A methionine in a loop between helices marks this site on a MarR-family transcriptional regulator from Alcaligenaceae, offering a flexible, hydrophobic side chain beside backbone groups that can form hydrogen bonds.

The target sequence is: MTTVRNTGKEEHEDILSMTRQVHFSLLRTQDEVLAPLGLTAGQWMPLVLVSAGMASTPAELASLSDIDAGSMTRTLDRLESKSLVCRVRSIEDRRVVNITLTVKGVAVAHRVPHAVGRVLSKHLQGFSQDESTLLCRYLTRMIVNGRDDRQLTNR

The starting design, a 90-residue minibinder, is: SDDADLVRGYRGPLSFLMRQADRLIDRTPLPDRLRRELKAALRGELQPEEAARRLAAAGSPEARARIRDEYAQRTVNAFLELRAILREYQ

Predicted complex (target, then binder):
């Protein structure tokens, strides 16, 4: 029935190292495909979120990008210095700053999906649609498990 | 050309956006029925599987560009409407 296996020697359980290596490979490839657009890997998500109407404030962008407010502020500064976004103060609440795309920012945002698609195609080469779907489901389960702080909280 | 590449180019950013929409809906204090309805309505408007099928079946770069533009506009409209609805509960 069950064979005796030395599971400590199986590479299937090296998830920490493998996810780290995949993560950095994805980042390098994003930098490569986005460079002609004047973007780095850390800059396309805020641009897409604003373009799609999903977020408009730095706080919303930070939350939806899973980075801290300081990191998002620096990212928005860089996008603004590239003339891709503008900060516009809200009429309804002067303490609220909205992020909008410039004309150049809209044009760049429209090109991001093609560029990101090439990153995915490279890394998912040879994957069937079912395999890609299953991979995303497994990664989602890991993300959800990692967010449940009841397992690590002393309440 | 590489139809799989075109489909992945559409699905990657859209999947990211849909996941963030789910998170926004889940954070908003909504009745459970409305929460389910909003998630279903978003999927019904965006139709990611149908969009992918149409992109894969398109016979020219011009046809694919038109399909991408159509679904991009639907995406913007859907998320703006979603945010307007959610604002009423915050």
């Amino acid at each position: 029935m069950t064979t005796v296996r030395n599971t400590g020697k199986e590479e299937h359980e090296d998830i920490l190292s493998m996810t780290r290596q995949v993560h950095f490979s994805l980042l390098r490839t994003q930098d490569e495909v986005l460079a002609p657009l004047g973007l780095t890997a850390g800059q396309w998500m805020p641009l897409v979120l604003v373009s799609a109407g999903m977020a408009s404030t730095p706080a919303e962008l930070a939350s939806l990008s899973d980075i801290d407010a300081g990191s998002m502020t620096r990212t928005l500064d860089r996008l603004e210095s590239k003339s891709l976004v503008c900060r516009v103060r809200s009429i309804e609440d002067r303490r609220v700053v909205n992020i909008t795309l410039t004309v150049k920012g809209v044009a760049v945002a429209h090109r991001v999906p093609h560029a990101v698609g090439r990153v995915l195609s490279k890394h998912l080469q040879g994957f069937s649609q079912d395999e890609s779907t299953l991979l995303c489901r497994y990664l989602t389960r890991m993300i959800v498990n990692g967010r449940d702080d009841r397992q690590l909280t002393n309440r | 050309s590489d139809d799989a590449d075109l489909v992945r180019g559409y699905r990657g950013p859209l999947s990211f956006l849909m996941r963030q929409a789910d998170r926004l809906i889940d954070r908003t204090p909504l009745p459970d029925r409305l929460r389910r309805e909003l998630k279903a309505a978003l999927r019904g408007e965006l139709q990611p599987e149908e969009a992918a099928r149409r992109l894969a079946a398109a016979g020219s770069p011009e046809a694919r560009a038109r399909i991408r533009d159509e679904y991009a506009q639907r995406t913007v409209n859907a998320f703006l409407e979603l945010r307007a609805i959610l604002r009423e509960y915050q």

All structures and binding effects described here are computed estimates, which only experiments could confirm.

The binder's first helix runs across the site, and its fourth helix meets the loop carrying that methionine, the target's Met54. Each round mutates the baseline, the best binder so far, beginning with the starting design.

## Round 1: positions 11, 19 and 79

Arg11→Glu/Arg19→Ile/Phe79→Trp spans both helices. In the first, Arg11 grazes target Gln129 and Arg19 hydrogen-bonds to target Thr140; in the fourth, Phe79 packs against target Ala52 and Met54. Upon mutation, the complex is predicted to form far less readily, and no reliable pose emerges. A charge reversal, a lost hydrogen bond and a larger ring could each contribute.

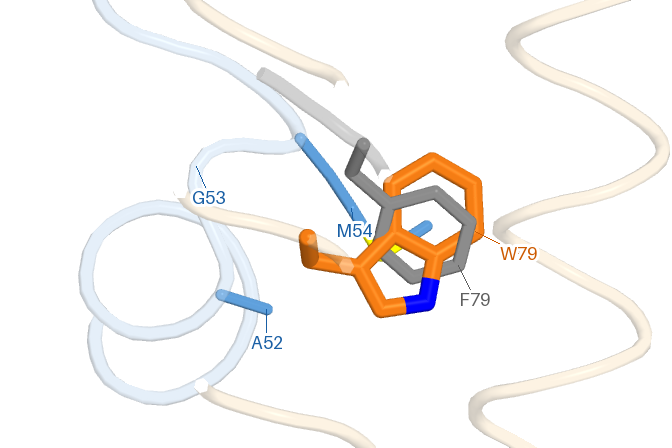
Phe79→Trp is shown beside target Ala52, Gly53 and Met54, with the old side chain gray, the new one orange and target residues blue. Each close-up shows one of several predicted models, with close polar atoms joined by dashes; some don't hold up in repeat predictions, and the text doesn't count them.

## Round 2: positions 20 and 79

Gln20→Met/Phe79→Asn replaces a first-helix glutamine that brushes target Leu49, Met54 and Leu64, along with the ring resting on target Ala52 and Met54. The variant is predicted to bind far less tightly than the baseline. It cannot be placed with confidence, so no contacts are available to explain the loss.

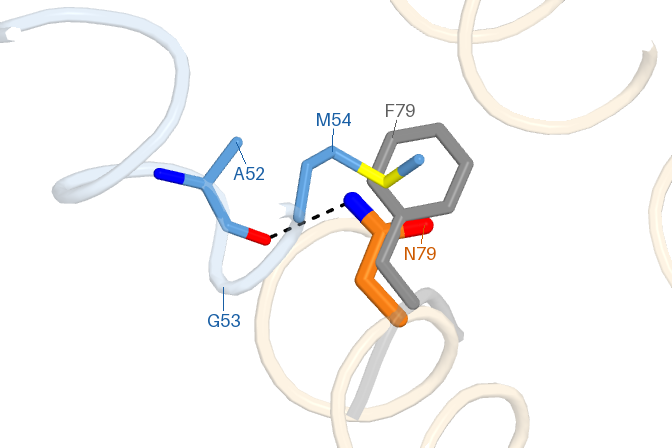
Phe79→Asn is shown with target Ala52, Gly53 and Met54.

## Round 3: positions 4, 23 and 27

Ala4→Ser/Arg23→Tyr/Arg27→Tyr alters the first helix. Ala4 hardly reaches target Ser121, while both arginines hydrogen-bond to target Ser63 and Arg23 forms a salt bridge with target Asp66. This binder is a much weaker predicted hit, without a dependable pose. Tyrosine cannot pair with aspartate by charge, so removing both cations plausibly matters.

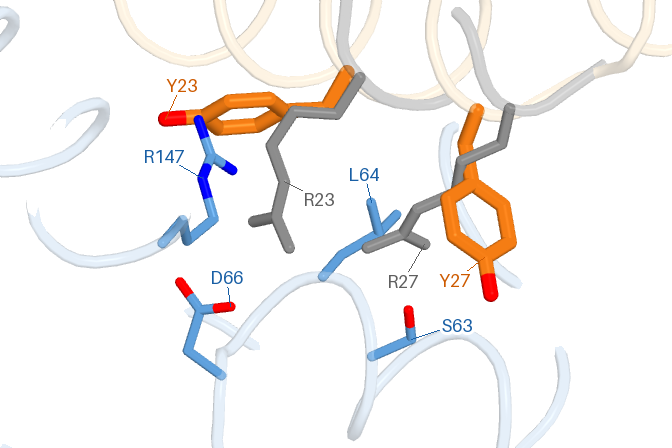
Arg23→Tyr/Arg27→Tyr is laid onto the earlier pose near target Ser63, Leu64 and Asp66.

## Round 4: positions 8, 9 and 21

In Arg8→Ser/Gly9→Val/Ala21→Leu, again on the first helix, the outgoing arginine lies along target Leu120, Ser121 and Leu124 and hydrogen-bonds to the target's Phe127 backbone. Gly9 skims target Pro113 and Gly117, and Ala21 touches target Met54. Modelled binding is much looser, and the pose is unresolved. Serine may cover too little surface, or valine and leucine may crowd places that held small residues.

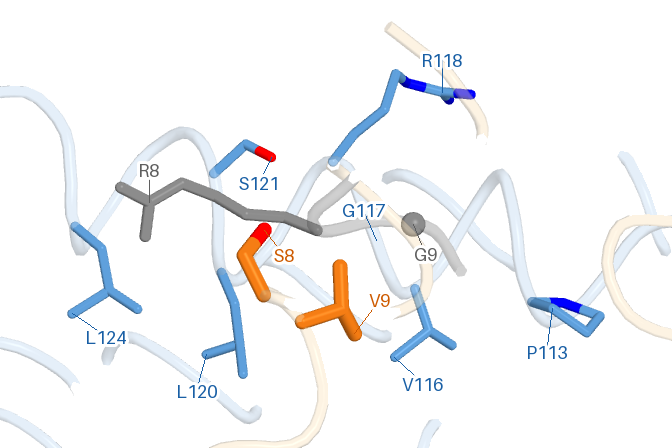
Arg8→Ser/Gly9→Val is shown with target Pro113, Gly117, Leu120, Ser121 and Leu124.

## Round 5: positions 10 and 72

Tyr10→His/Ala72→Leu changes residues of the first and fourth helices that make no steady target contact. With these mutations, the complex is expected to form less readily. His10 also stays clear of the target and Leu72 only grazes target His110, so the contacts leave the decline unexplained.

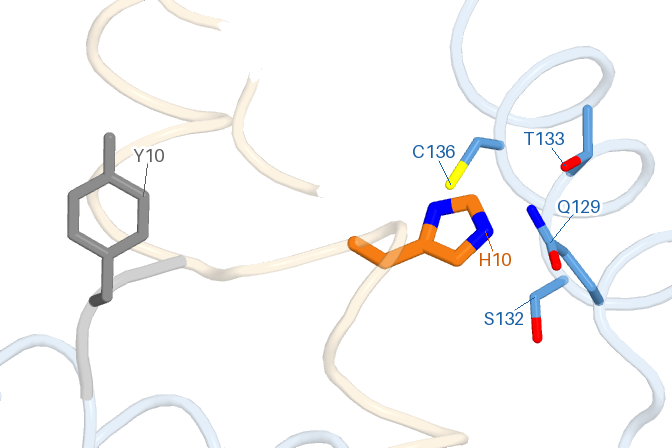
Tyr10→His is shown near target Gln129, Ser132, Thr133 and Cys136, with the old binder laid onto the new pose.

## Round 6: positions 8 and 68

Arg8→Gln/Arg68→Leu removes the arginine lying along target Leu120, Ser121 and Leu124, and a fourth-helix arginine with no steady partner. The variant is predicted to bind about as tightly as the baseline, which is retained. Gln8 packs against target Gly117 and Leu120, while Leu68 makes no lasting contact. Position 8 apparently can do without its charge and its hydrogen bond to target Phe127.

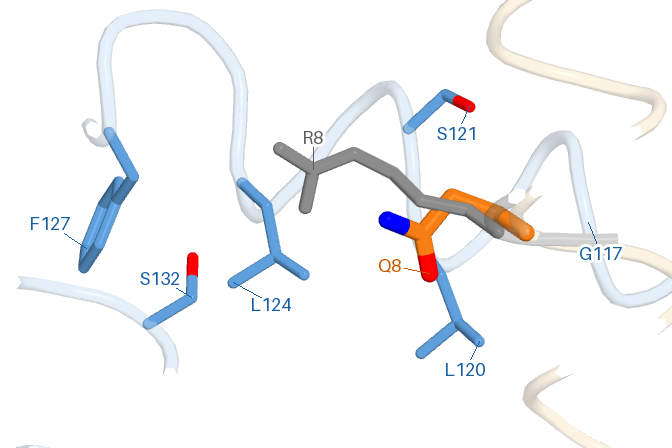
Arg8→Gln is shown with target Gly117, Leu120, Ser121, Leu124 and Phe127.

## Round 7: positions 17 and 79

Leu17→Ser/Phe79→Thr involves the first-helix leucine seated against target Val48, Leu49 and Ala52, and the ring on target Ala52 and Met54. The result is a far weaker computed hit, with no trustworthy pose. Shrinking both side chains probably leaves the nonpolar surface around target Ala52 poorly covered.

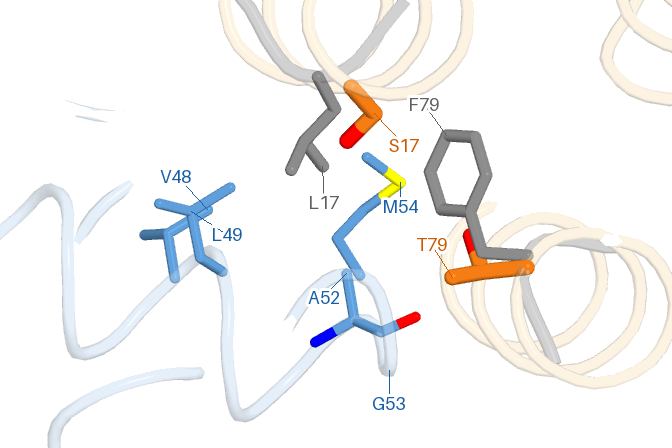
Leu17→Ser/Phe79→Thr is laid onto the earlier pose beside target Val48, Leu49, Ala52 and Met54.

## Round 8: positions 8 and 13

Arg8→Leu/Pro13→Tyr replaces the arginine on target Leu120, Ser121 and Leu124, and a first-helix proline touching target Pro113 and Val116. Predicted binding is much tighter, and the variant becomes the baseline.

Leu8 packs against target Leu120 and Ser121, and Tyr13 against target Val48 and Pro113. The binder's Asp2 now hydrogen-bonds to target His114 and its Tyr10 meets target Pro113, although its Leu17 leaves target Val48 and its Ala21 leaves target Met54. Leucine suits a largely nonpolar patch, and replacing proline restores a backbone hydrogen-bond donor, which may let the helix settle better. The two contributions cannot be separated.

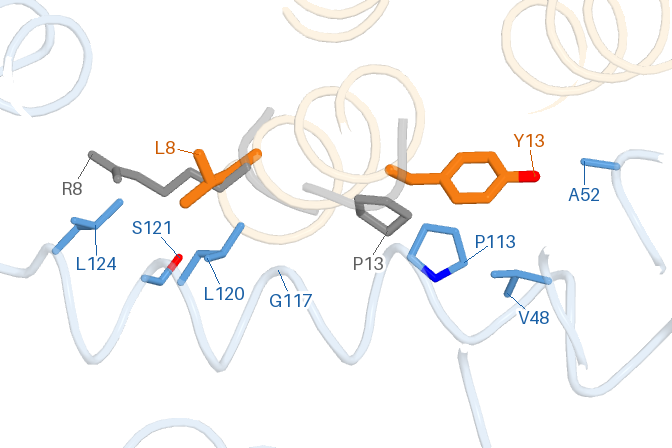
Arg8→Leu/Pro13→Tyr is shown with target Val48, Pro113, Leu120 and Ser121.

## Round 9: positions 5 and 10

Asp5→Tyr/Tyr10→Leu acts early in the first helix, where Asp5 lies against target Arg118 and hydrogen-bonds to target Ser121, and Tyr10 rests on target Pro113. Upon mutation, the modelled complex forms far less readily. Tyr5 touches target His114, Arg118 and Ser121 without that hydrogen bond, and Leu10 loses contact. The binder's Asp2 also releases target His114, and its Phe16 releases target Leu49. A ring seems a poor substitute for a carboxylate beside arginine, though the change at position 10 may matter as much.

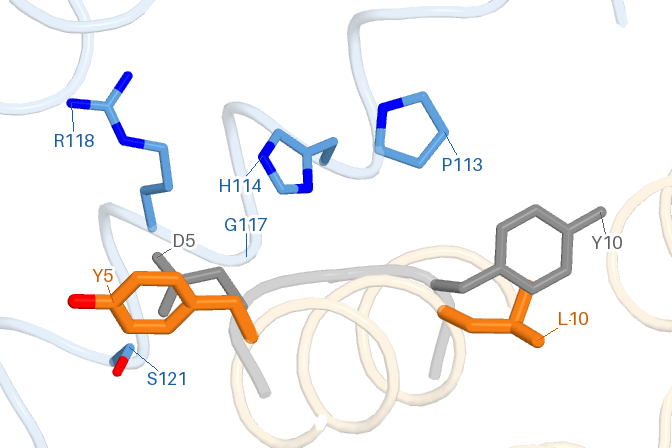
Asp5→Tyr/Tyr10→Leu is shown with target Pro113, His114, Arg118 and Ser121.

## Round 10: positions 20, 23 and 79

Before Gln20→Glu/Arg23→Tyr/Phe79→Tyr, Gln20 packs against target Met54, and Phe79 against target Ala52 and Met54. Arg23 binds the backbone of target Ser63 and Leu64 and pairs with target Asp66. The variant is expected to bind far less tightly and has no convincing pose. Adding an acid while removing a cation probably suits this region badly, given the target's nearby Glu60 and Asp66.

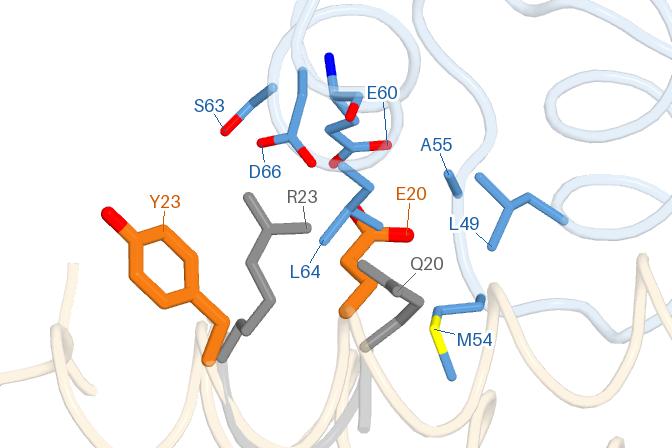
Gln20→Glu/Arg23→Tyr is laid onto the earlier pose near target Met54, Glu60, Leu64 and Asp66.

## Round 11: positions 20, 23 and 79

Gln20→Met/Arg23→Lys/Phe79→Asn revisits the same residues: the glutamine and phenylalanine on target Met54, and the arginine paired with target Asp66. This binder is a stronger predicted hit and becomes the baseline.

Met20 packs against target Leu49, Met54 and Leu64. Lys23 keeps the salt bridge and the hydrogen bond to the target's Leu64 backbone, while also packing against that leucine. Asn79 hydrogen-bonds to the backbone of target Ala52 and still touches target Met54, which the binder's Ala21 regains. A flexible methionine plausibly fills the hydrophobic patch better than glutamine. Yet Met20 and Asn79 fared badly together in round 2, so their value apparently depends on Lys23, the round 8 mutations, or both.

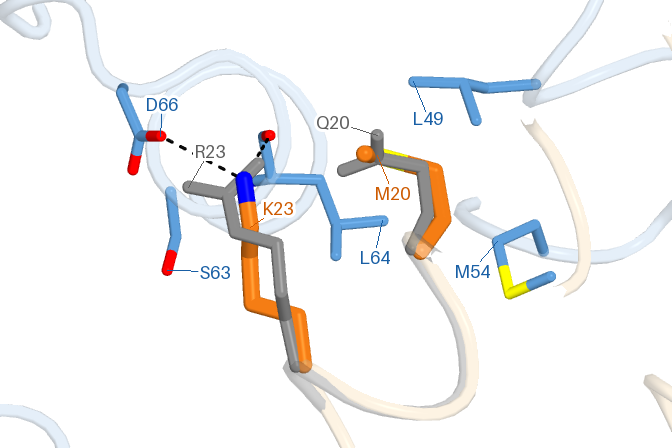
Gln20→Met/Arg23→Lys is shown with target Leu49, Met54, Leu64 and Asp66.

## Round 12: positions 24 and 83

Leu24→Ala/Arg83→Tyr alters a first-helix leucine on target Leu64 and a fourth-helix arginine spanning the target's loop. Arg83 packs against target Met54 and Ala55, hydrogen-bonds to target Ser56 and the Gly53 backbone, and pairs with target Glu60. Computed binding is looser than the baseline's. Ala24 scarcely reaches target Leu64, Tyr83 has no steady partner, and binder Ala21 slips off target Met54. Both the lost packing and the lost polar network probably count.

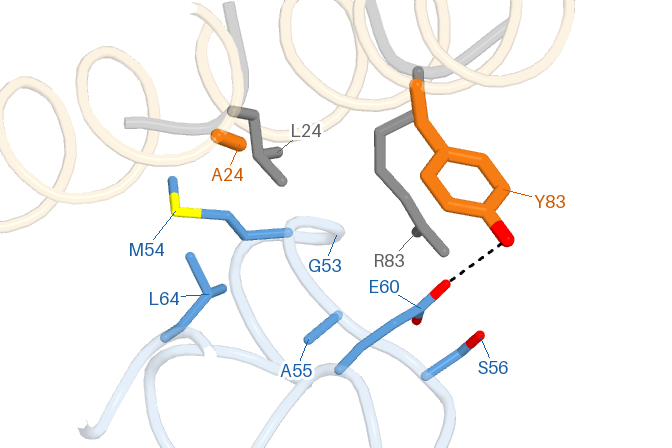
Leu24→Ala/Arg83→Tyr is shown with target Gly53, Met54, Ser56, Glu60 and Leu64.

## Round 13: positions 8, 23 and 79

Leu8→Ala/Lys23→Arg/Asn79→Phe trims the leucine on target Leu120 and Ser121 and restores two original residues, replacing the lysine at target Leu64 and Asp66 and the asparagine bonded to target Ala52. The complex is predicted to form less readily. Ala8 only brushes target Ser121. Arg23 keeps the salt bridge without packing against target Leu64, and Phe79 packs without a hydrogen bond. Reduced coverage at position 8 is a plausible cause, but the reversions could share responsibility.

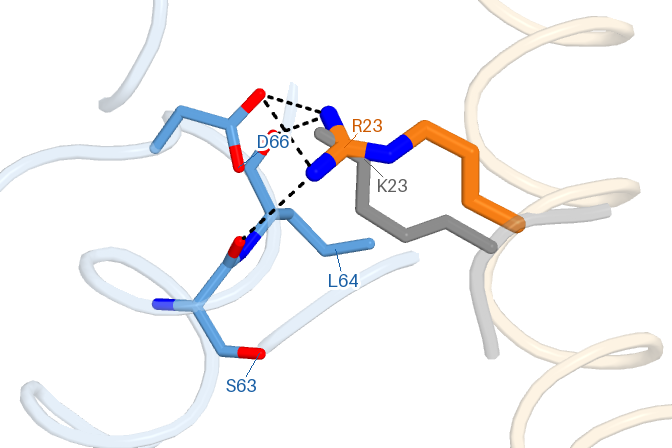
Lys23→Arg is shown with target Ser63, Leu64 and Asp66.

## Round 14: positions 13 and 26

Tyr13→Leu/Asp26→Glu changes the tyrosine on target Val48 and Pro113 and a first-helix aspartate without steady contact. The variant is modelled to bind about as tightly as the baseline, which stays in place. Leu13 keeps the tyrosine's partners, Glu26 remains unengaged, and binder Phe16 gains target Val48. Position 13 seems to need hydrophobic bulk, with the ring and hydroxyl dispensable.

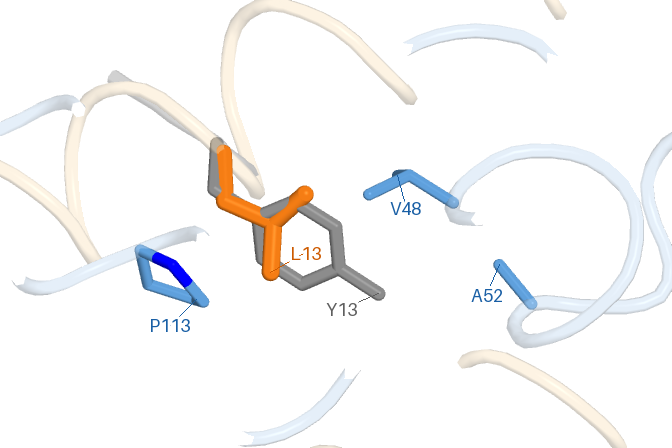
Tyr13→Leu is shown with target Val48, Ala52 and Pro113.

## Round 15: positions 6, 11 and 83

In Leu6→Phe/Arg11→Leu/Arg83→Ser, the first-helix leucine touches target His114, Arg11 grazes target Gln129, and Arg83 links the target's loop to Glu60. This binder is a much weaker predicted hit. Phe6 keeps target His114, but Leu11 and Ser83 make no steady contact, and binder Ala21 again loses target Met54. Serine is short and uncharged, making the loss of Arg83 the likeliest cause, although it is not tested alone.

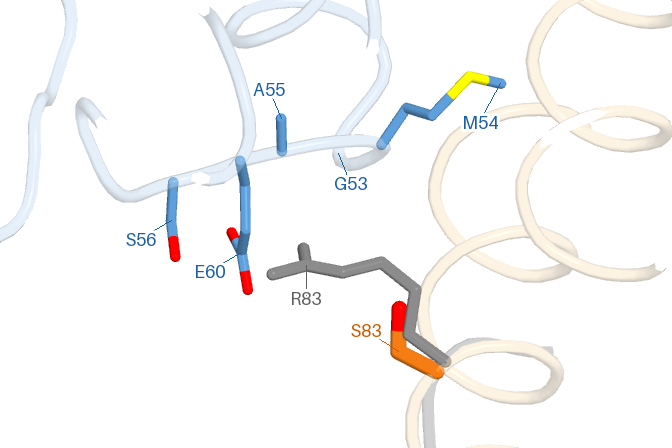
Arg83→Ser is shown with target Gly53, Met54, Ala55, Ser56 and Glu60.

## Round 16: positions 4, 20 and 24

Ala4→Glu/Met20→Leu/Leu24→Ala replaces an alanine now clear of the target, the methionine on target Leu49, Met54 and Leu64, and the leucine on target Leu64. Binding is expected to be looser. Glu4 skims target Ser121, Leu20 no longer reaches target Leu64, and Ala24 hardly does. The binder's Phe16, Ala21 and Lys23 also lose packing. Shorter side chains appear to leave target Leu64 uncovered.

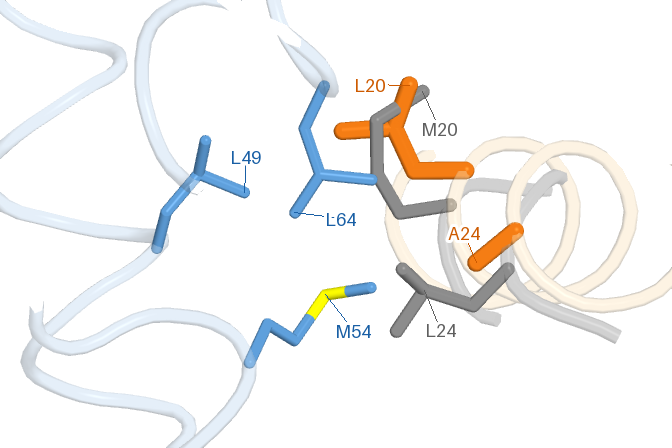
Met20→Leu/Leu24→Ala is shown with target Leu49, Met54 and Leu64.

## Round 17: positions 79 and 80

Asn79→Asp/Leu80→Val changes fourth-helix neighbours: Asn79 bonds to the target's Ala52 backbone and touches its Met54, while Leu80 brushes target Gly53. Upon mutation, the computed complex forms less readily. Asp79 only grazes target Gly53 and Met54, and Val80 loses touch. The binder's Tyr10, Ala21 and Val76 shed packing, despite new contacts from its Phe16 and Arg83. Aspartate cannot donate a hydrogen bond to a backbone carbonyl as asparagine can, which may account for part of the decline.

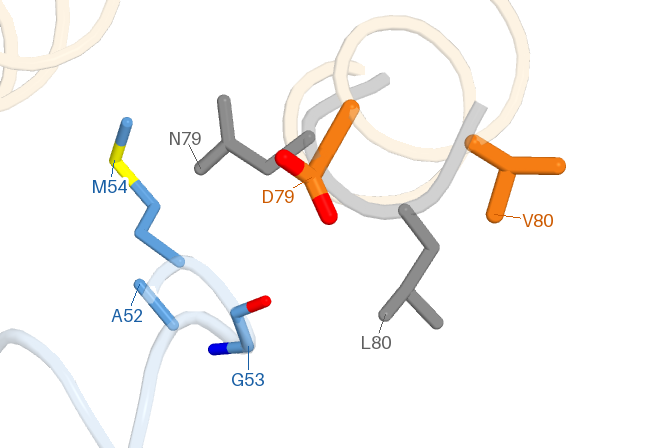
Asn79→Asp/Leu80→Val is shown with target Ala52, Gly53 and Met54.

## The resulting design

The best design overall comes from round 11 and carries Arg8→Leu/Pro13→Tyr/Gln20→Met/Arg23→Lys/Phe79→Asn. It is predicted to bind far more strongly than the starting design, with a confidently modelled interface.

Its sequence is: SDDADLVLGYRGYLSFLMRMADKLIDRTPLPDRLRRELKAALRGELQPEEAARRLAAAGSPEARARIRDEYAQRTVNANLELRAILREYQ

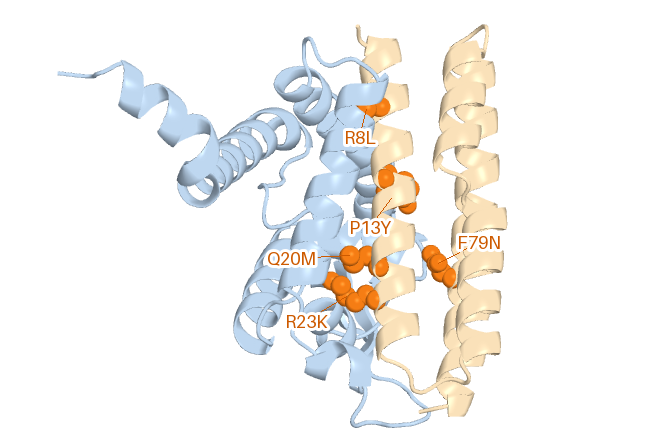
The whole final complex is shown with the target pale blue, the binder pale orange and side chains that differ from the start as orange spheres.

## What the target asks of a binder

The predictions favor a hydrophobic face along the binder's first helix. Leu8 covers target Leu120, tyrosine or leucine at 13 spans target Val48 and Pro113, and Phe16 and Leu17 cover the stretch from target Trp44 to Met54. A long, flexible Met20 reaches the target's Leu49, Met54 and Leu64, supported by Ala21 and Leu24.

Around this face, they favor matched polar groups. The binder's Asp2 and Asp5 meet target His114, Arg118 and Ser121, with Tyr10 resting on target Pro113 nearby. Its cationic Lys23 and Arg27 face target Asp66, and its Arg83 ties the target's loop to Glu60. In this setting, an amide at binder position 79 bonds to the target's Ala52 backbone.

The predictions disfavor tyrosine at binder positions 5 and 23, acids at 20 and 79, very small side chains at 8, 17 and 24, and removal of Arg83. These preferences are inferred from combined mutations, and the same substitutions can fare quite differently when the rest of the binder changes.